The target is a Tle cognate immunity protein 4 C-terminal domain-containing protein from Pseudomonadota, possibly a single domain of it, with the sequence: MLNDAFLCLLATLDFPDKYWALCDRFPLVPGSSFAASKKEILAAFEAAGTSIRYDSRDRSFEIESEKIGAIEWKALLVKQRGGLELMISGLGPEGYIGSNFAVLAYEGKRKEDPGFVRSPFSGPPPYPRPSASNPVQLAALVQEFVGLVREIKAALRKCAEAV

The starting design is a minibinder of 69 residues: SIEKVKKKAKKVAKKIAKEVGSKKEIQKLAYDGKLDKKAKEKAKKEYGGEASEDELEDVAFIALVLLLR

The predicted pose of the binder on its target:
């Protein structure tokens, strides 16, 4: 279940616009043959200064794990058919909080702006994901991903301390 | 049409919920980053011979939103 308090926190960070801007800076390039390898992704995270755990069964890269209050937070980059999925997830006594960034941006914007209309049916994917066409772009993309995760976690820590 | 995609997404979400068995298990899959893949796989299984790749992506996305709401 998407958590209303978490979506409101993301709204205070302007997260939907920040995520869509990230997607605009790293668009899918038609005809690109670059498919980031495990080694390249690990190197990108190492250069960004984050600890990382790779799960070969799920082809997922888990980063920035931290318990904040009663909630176990982590971020993930998941290799999927044709792309990279960015996620932030929390699990606590009341259940799961978070999702992939595309869902968080979409649902967060709809909550902020009741007049917002972005149809998932209106042509090129209305829920964009960032892409890298070479290792330099991958490193830059990962830097921005880590930065967004840390911004969200800083806000989460502030909320937990105020309780 | 938009209404047909919504209907397909509701059916996909219902089938995933039935197959997984509980909201707690759906949340565990989501926390582990597996729910997105499951939504895409189920949409393709149910409608892969009927729907375009773009429609399957829309169906999977809406199904994922429904499972997380």
């Amino acid at each position: 279940m998407l958590n209303d308090a978490f979506l409101c926190l993301l709204a205070t960070l302007d997260f939907p616009d920040k995520y869509w801007a990230l997607c605009d800076r790293f668009p899918l390039v038609p005809g690109s043959s670059f498919a980031a390898s495990k080694k390249e992704i690990l190197a990108a995270f190492e250069a960004a200064g984050t600890s990382i755990r790779y799960d070969s069964r799920d082809r997922s890269f888990e980063i920035e794990s931290e318990k904040i209050g009663a909630i176990e937070w982590k971020a993930l980059l998941v290799k999927q058919r044709g792309g990279l999925e960015l996620m932030i997830s929390g699990l606590g006594p009341e259940g799961y909080i978070g999702s992939n960034f595309a869902v968080l941006a979409y649902e967060g914007k709809r909550k902020e702006d009741p007049g917002f209309v972005r149809s998932p049916f209106s042509g090129p994917p209305p829920y964009p994901r960032p892409s890298a066409s070479n290792p330099v772009q991958l490193a830059a993309l990962v830097q921005e991903f880590v930065g967004l995760v840390r911004e969200i976690k800083a806000a989460l820590r502030k909320c937990a301390e105020a309780v | 049409s938009i209404e047909k995609v919504k209907k397909k997404a509701k059916k996909v979400a219902k089938k995933i919920a039935k197959e997984v068995g509980s909201k707690k298990e759906i949340q565990k899959l989501a926390y582990d980053g597996k729910l997105d893949k499951k939504a895409k796989e189920k949409a393709k299984k149910e409608y892969g011979g009927e729907a375009s790749e773009d429609e399957l992506e829309d169906v999977a996305f809406i199904a994922l939103v429904l499972l997380l709401r």

The site spans the target's strands and the loops and helix beside them. From binder helix 2, Tyr31 lies against target Lys74, Ser89, Gly90, Leu91 and Tyr96. Helix 3 faces a polar surface that includes target Asp58, Arg59, Gln80 and Glu85, while helix 4 sets hydrophobic side chains around target Val103. All structures and binding effects described here are inferred by computation, not observed. Each new design edits the best binder so far, called the template, and is compared with it.

The first design changes lysine 40 to glutamate, and this variant is predicted to bind far more avidly than the starting template. Lys40, in helix 3, hydrogen-bonds to target Gln80 but sits near the positive charge of target Arg129. Glu40 instead forms a salt bridge with target Arg59. The binder shifts, its Asp36 taking over the bond to Gln80 and its Lys37 bonding to the backbone of target Arg57. Trading repulsion for attraction plausibly explains the gain, and this design becomes the template.

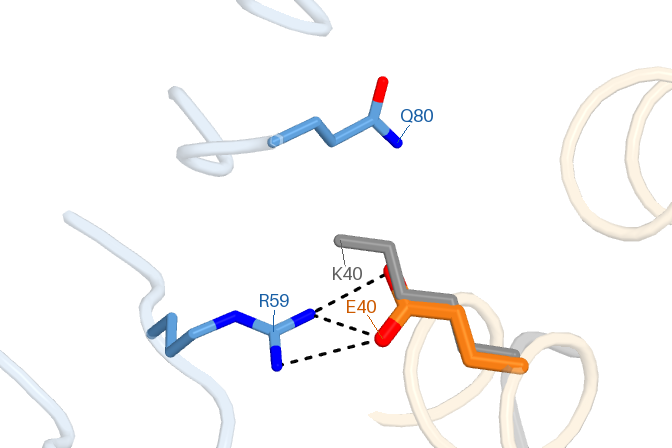
Lysine 40 to glutamate near target Arg59 and Gln80, with the old side chain gray, the new one orange and target residues blue. Here and below, any dashes link polar atoms that lie close in one sampled model; a bond that most other predictions lack is treated as absent in the text.

In helix 4, leucine 64 to phenylalanine is paired with valine 65 to tryptophan. The predicted effect on binding is strongly detrimental. Position 64 leaves target Glu85 for Met87 and Asn100, while position 65 keeps target Val103 and adds Pro120 and Phe121. However, binder Glu57 loses contact with target Gln80 and the Gly82 backbone. The larger rings may keep the helix from seating well, and neither is retained.

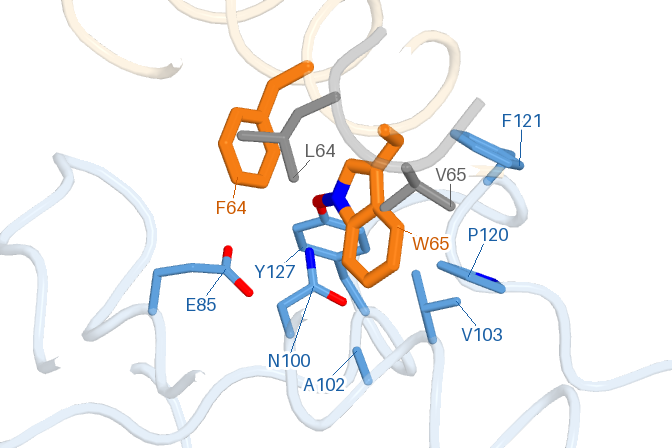
Leucine 64 to phenylalanine and valine 65 to tryptophan, with target Glu85, Asn100, Val103 and Phe121.

With the edits tyrosine 31 to lysine and valine 65 to phenylalanine, the modelled interaction is severely undermined. In the template, Tyr31 hydrogen-bonds to the backbone of target Glu72 and fills the patch around Leu91 and Tyr96, while binder Val65 rests on target Val103. The variant cannot be placed reliably, so its contacts are unknown. A flexible, charged lysine is probably a poor substitute for the ring, although either edit could be responsible. The template stands.

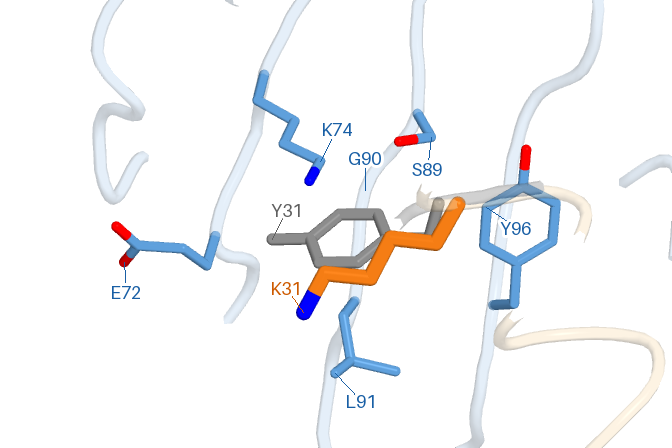
Tyrosine 31 to lysine, with target Glu72, Lys74, Leu91 and Tyr96.

Binding is next examined for lysine 24 to glutamate, and the computed result is a loss relative to the template. Lys24, in helix 2, lies against target Tyr96, which the shorter glutamate only grazes. The binder moves, and its Glu40 gains a salt bridge with target Arg129, but helix 3 gives up its hydrogen bonds to target Gln80 and Arg57. That exchange appears unfavorable, and the design is set aside.

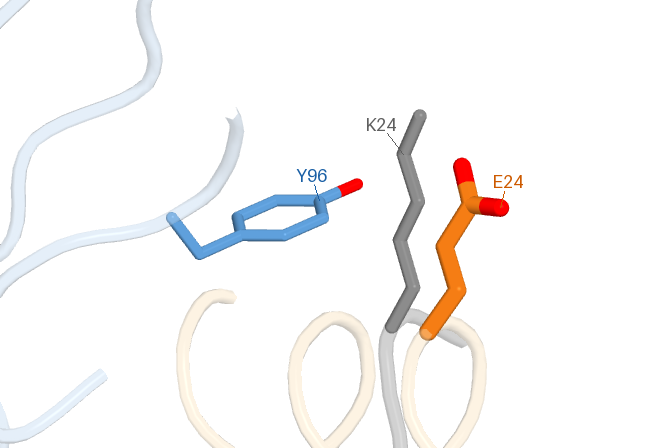
Lysine 24 to glutamate beside target Tyr96.

With glutamate 53 to proline in place, predicted binding is much weaker than for the template. Glu53, in helix 4, leans on target Arg81, whereas the proline finds no lasting partner. Binder Asp36 also loses target Val78 and Gln80, and binder Glu57 loses its bond to target Gly82. Proline restricts the backbone and may alter how this helix meets the target loop. The template is unchanged.

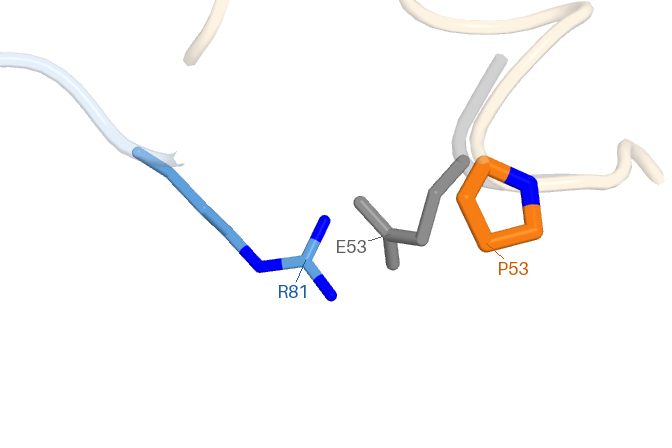
Glutamate 53 to proline beside target Arg81.

The variant combining glutamine 27 to lysine with tyrosine 31 to lysine is expected to bind far less avidly than the template. Binder Gln27 hydrogen-bonds to the backbone of target Met1 and touches Tyr96, so these edits replace neighboring contact residues on helix 2. No dependable arrangement of the complex emerges, and both are dropped. The loss of Tyr31 is common to this design and the earlier one that could not be placed, which suggests an anchoring role without isolating it.

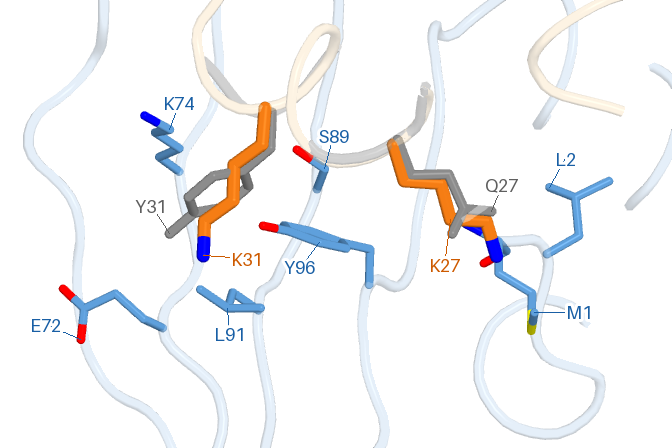
Glutamine 27 to lysine and tyrosine 31 to lysine, with target Met1, Glu72, Lys74 and Tyr96.

The computed effect of aspartate 54 to tyrosine on binding is detrimental. Binder Asp54 forms a salt bridge with target Arg81, while the neutral tyrosine merely brushes target Pro124 and Pro126. As the binder shifts, its Asp36 moves from target Val78 and Gln80 to Met87 and Asn100. A glancing ring contact seems to be poor compensation for a charge pair, so Asp54 stays.

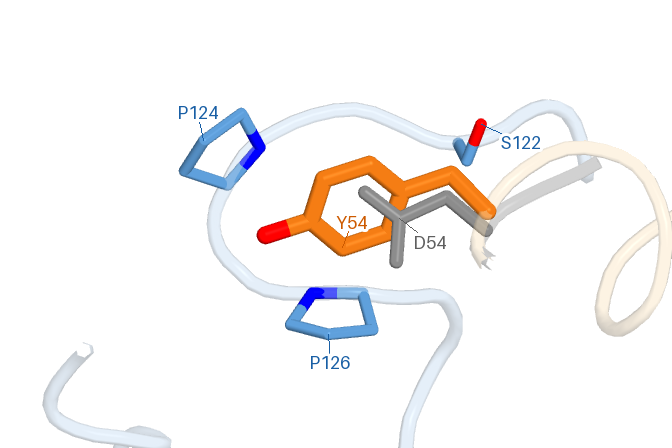
Aspartate 54 to tyrosine, with target Ser122, Pro124 and Pro126.

Owing to lysine 24 to glutamate together with aspartate 36 to tyrosine, the modelled interaction is reinforced. Binder Glu24 here maintains the contact with target Tyr96. Binder Asp36 hydrogen-bonds to target Gln80 but lies near the like charge of Glu85; tyrosine gives up that bond, removes the repulsion and rests against target Val78 and Gln80. The gain comes despite a lost salt bridge between binder Asp32 and target Lys74. Because Glu24 alone is unfavorable, the comparison points to Tyr36. Both edits enter the template.

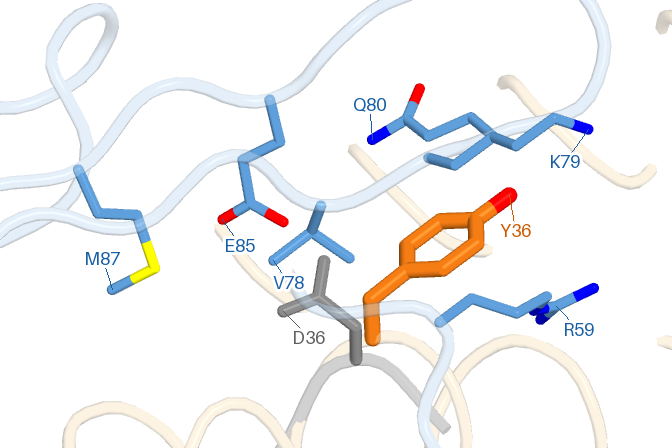
Aspartate 36 to tyrosine, with target Val78, Gln80, Glu85 and Met87.

For glutamate 57 to arginine with arginine 69 to asparagine, the binding prediction is a large loss. Binder Glu57 hydrogen-bonds to the backbone of target Arg81, Gly82 and Gly83. Arginine cannot accept hydrogen bonds as a carboxylate does, and it brings a positive charge up against target Arg129. At the binder's end, Arg69 bonds to target Tyr127, whereas Asn69 only skims target Met1 and Leu2. Both edits may contribute, and neither is kept.

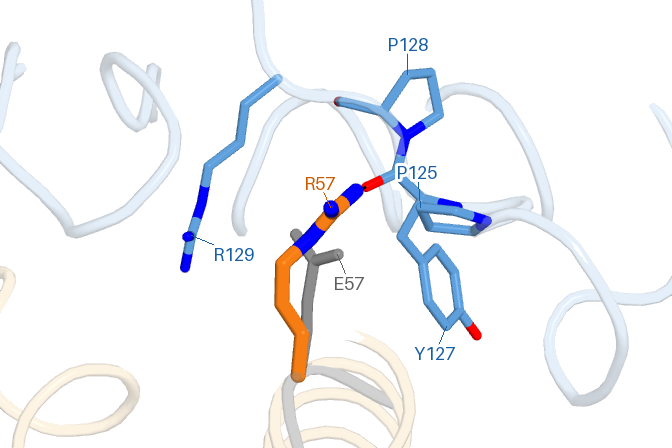
Glutamate 57 to arginine, with target Tyr127, Pro128 and Arg129.

With glutamate 53 to proline introduced into the current template, binding is predicted to be much weaker. This time the proline preserves the contact with target Arg81. Elsewhere, binder Tyr31 loses a backbone hydrogen bond to target Lys74, Glu57 its bond to target Gly83, and Phe61 its contact with target Ala102. The cost seems indirect, and these small changes do not fully explain its size. The template remains as it is.

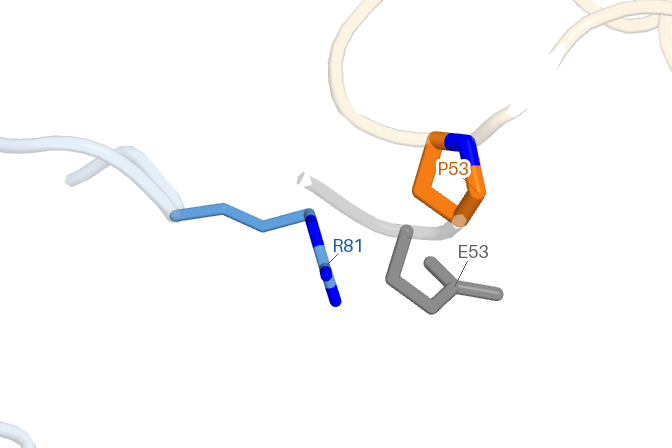
Glutamate 53 to proline, shown with target Arg81.

The variant carrying tyrosine 31 to histidine and aspartate 58 to leucine is expected to bind much less avidly than the template. Binder His31 occupies the same patch as tyrosine and bonds to target Ser89, but the shorter side chain no longer bonds to the Glu72 backbone. Binder position 58 trades a salt bridge with target Arg129 for nonpolar contact with Pro120 and Phe121. The binder shifts and its Tyr36 leaves target Val78. Either lost polar interaction could matter, and the pair is discarded.

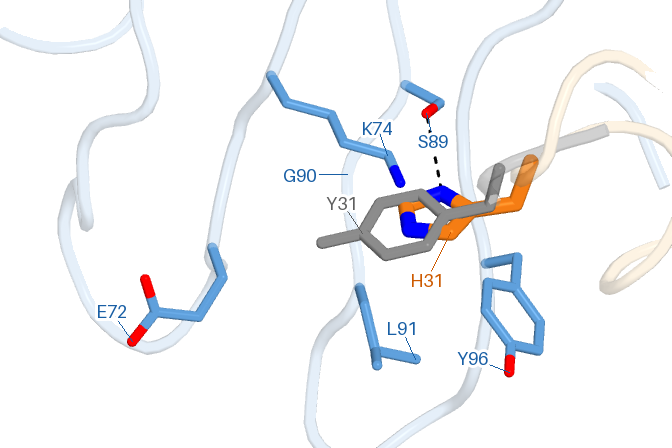
Tyrosine 31 to histidine, with target Glu72, Lys74, Ser89 and Tyr96.

The joint effect of lysine 6 to serine and aspartate 54 to glutamate on predicted binding is detrimental. Lys6, in helix 1, reaches target Phe121, while serine makes no consistent contact. Binder Glu54 keeps its negative charge, yet scarcely meets target Arg81, and the salt bridge disappears. Side-chain length may therefore matter as well as charge, although the two edits are not separated. Neither is carried forward.

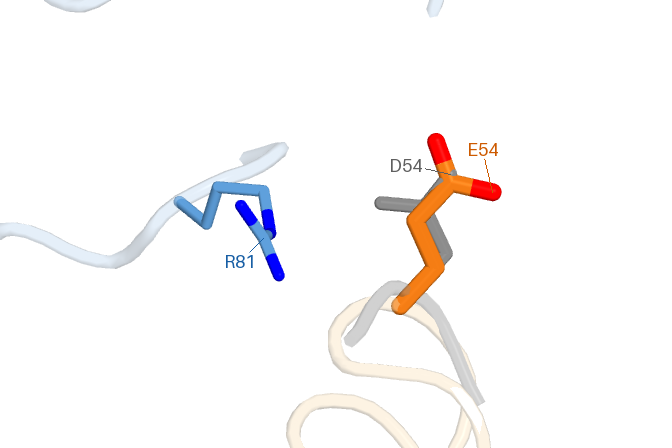
Aspartate 54 to glutamate beside target Arg81.

As a result of glycine 33 to lysine and lysine 44 to valine, the computed interaction is badly undermined. Gly33 sits in a binder loop just within reach of target Asp58, Ser60 and Leu76, and binder Lys44 has no regular target partner. The variant's position is too uncertain for contacts to explain the loss. The loop may need glycine's small size or flexibility, and valine is also a poor helix former. The template is retained.

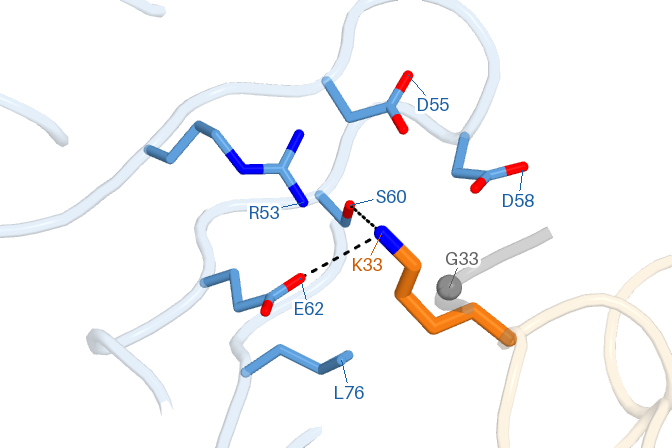
Glycine 33 to lysine, with target Asp58, Ser60 and Leu76.

When binding is examined for glutamate 53 to proline with arginine 69 to isoleucine, the predicted result is a gain over the template. Binder Pro53 still touches target Arg81, and its neighbor Asp54 gains a hydrogen bond to the backbone of target Gly31. Binder position 69 exchanges its bond to target Tyr127 for packing against Val103 and Glu107 on the target helix. Since proline alone is harmful in this same template, Ile69 makes the difference, probably by extending the hydrophobic face of helix 4. Isoleucine is not tested without the proline, and both edits join the template.

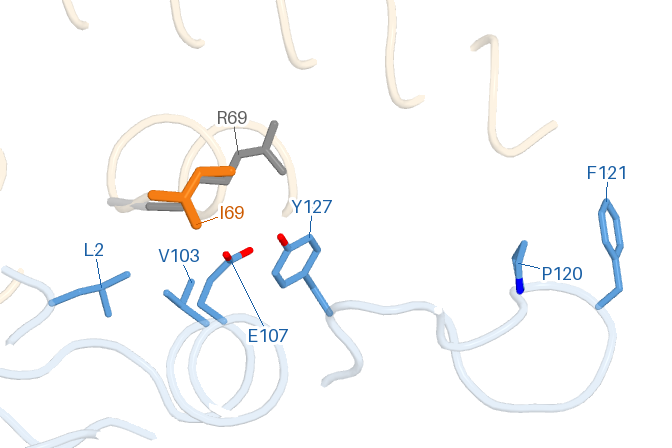
Arginine 69 to isoleucine, with target Val103, Glu107 and Tyr127.

With lysine 34 to tyrosine and glutamate 40 to lysine in place, modelled binding is far weaker than for the template. Binder Tyr34 still touches target Asp58 but cannot reproduce lysine's salt bridge. Binder Lys40 loses the bridge to target Arg59 and finds no stable replacement. Helix 3 thus forfeits complementary charges at both positions, a likely cause of the loss, and the design is rejected.

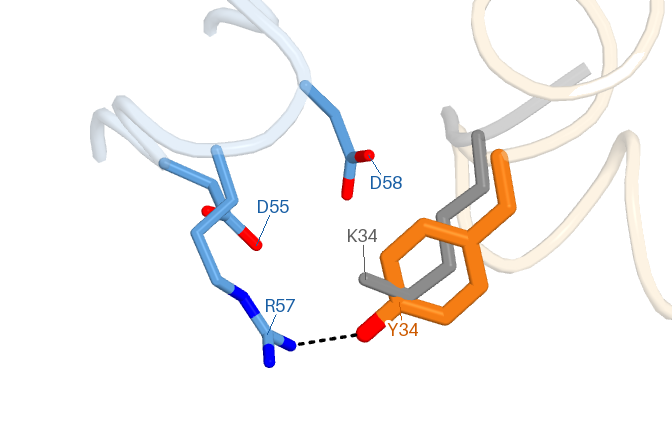
Lysine 34 to tyrosine, with target Asp55, Arg57 and Asp58.

The variant with valine 5 to alanine and glutamate 40 to lysine is predicted to bind far less avidly than the template. Binder Val5 has no persistent target contact in the template, whereas Glu40 pairs with target Arg59. No trustworthy placement is found for the variant. Charge reversal is the likelier cause, in keeping with the first design, although alanine could also disturb the binder's own packing. Neither edit is adopted.

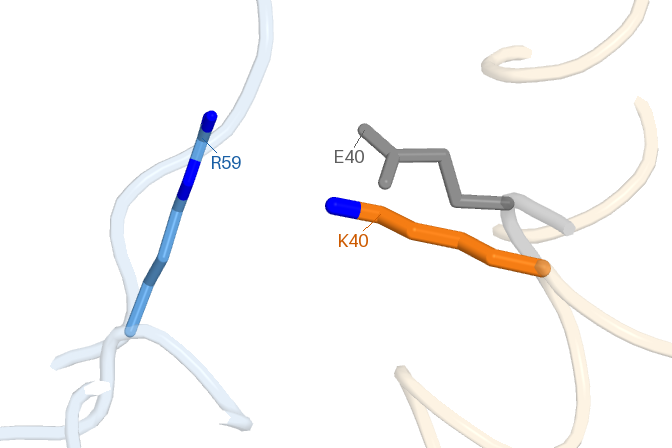
Glutamate 40 to lysine beside target Arg59.

The effect of lysine 34 to arginine with leucine 68 to valine on binding is computed to be about neutral. Binder Arg34 preserves both the packing and the salt bridge with target Asp58, suggesting that either positive side chain serves. Binder position 68 makes only marginal contact near target Ser99 and Val103, whether leucine or valine. With no clear gain, the template stays.

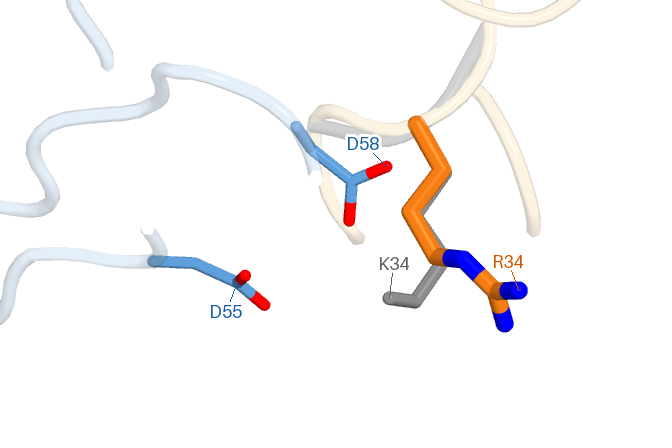
Lysine 34 to arginine, with target Asp55 and Asp58.

The best design overall carries lysine 24 to glutamate, aspartate 36 to tyrosine, lysine 40 to glutamate, glutamate 53 to proline and arginine 69 to isoleucine. It is predicted to bind far better than the starting design, and its interface is modelled with confidence. Its sequence is: SIEKVKKKAKKVAKKIAKEVGSKEEIQKLAYDGKLYKKAEEKAKKEYGGEASPDELEDVAFIALVLLLI

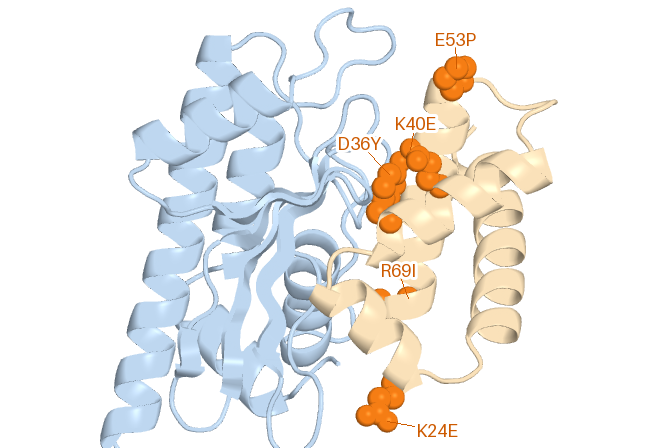
The whole final complex, with the target pale blue, the binder pale orange and the side chains that differ from the start as orange spheres.

For this target, the predictions favor acidic binder residues facing the target's arginines: Glu40 for Arg59, Asp54 for Arg81, and Glu57 and Asp58 for Arg129, with Glu57 also holding the target backbone from Arg81 to Gly83. Binder position 34 suits the opposite charge, lysine or arginine, to meet target Asp58. They favor tyrosine at binder position 31, where it covers the patch around target Leu91 and reaches the Glu72 backbone, and at position 36, against target Val78 and Gln80. Hydrophobic binder residues Phe61, Val65 and Ile69 complete the interface around target Ala102 and Val103.

The predictions disfavor designs that put positive charge at binder positions 40 or 57, replace Tyr31 or Asp54, enlarge positions 64 and 65 together, or combine Lys33 with Val44. Binder Glu24 and Pro53 call for caution despite their presence in the best design, because each weakens predicted binding when introduced alone.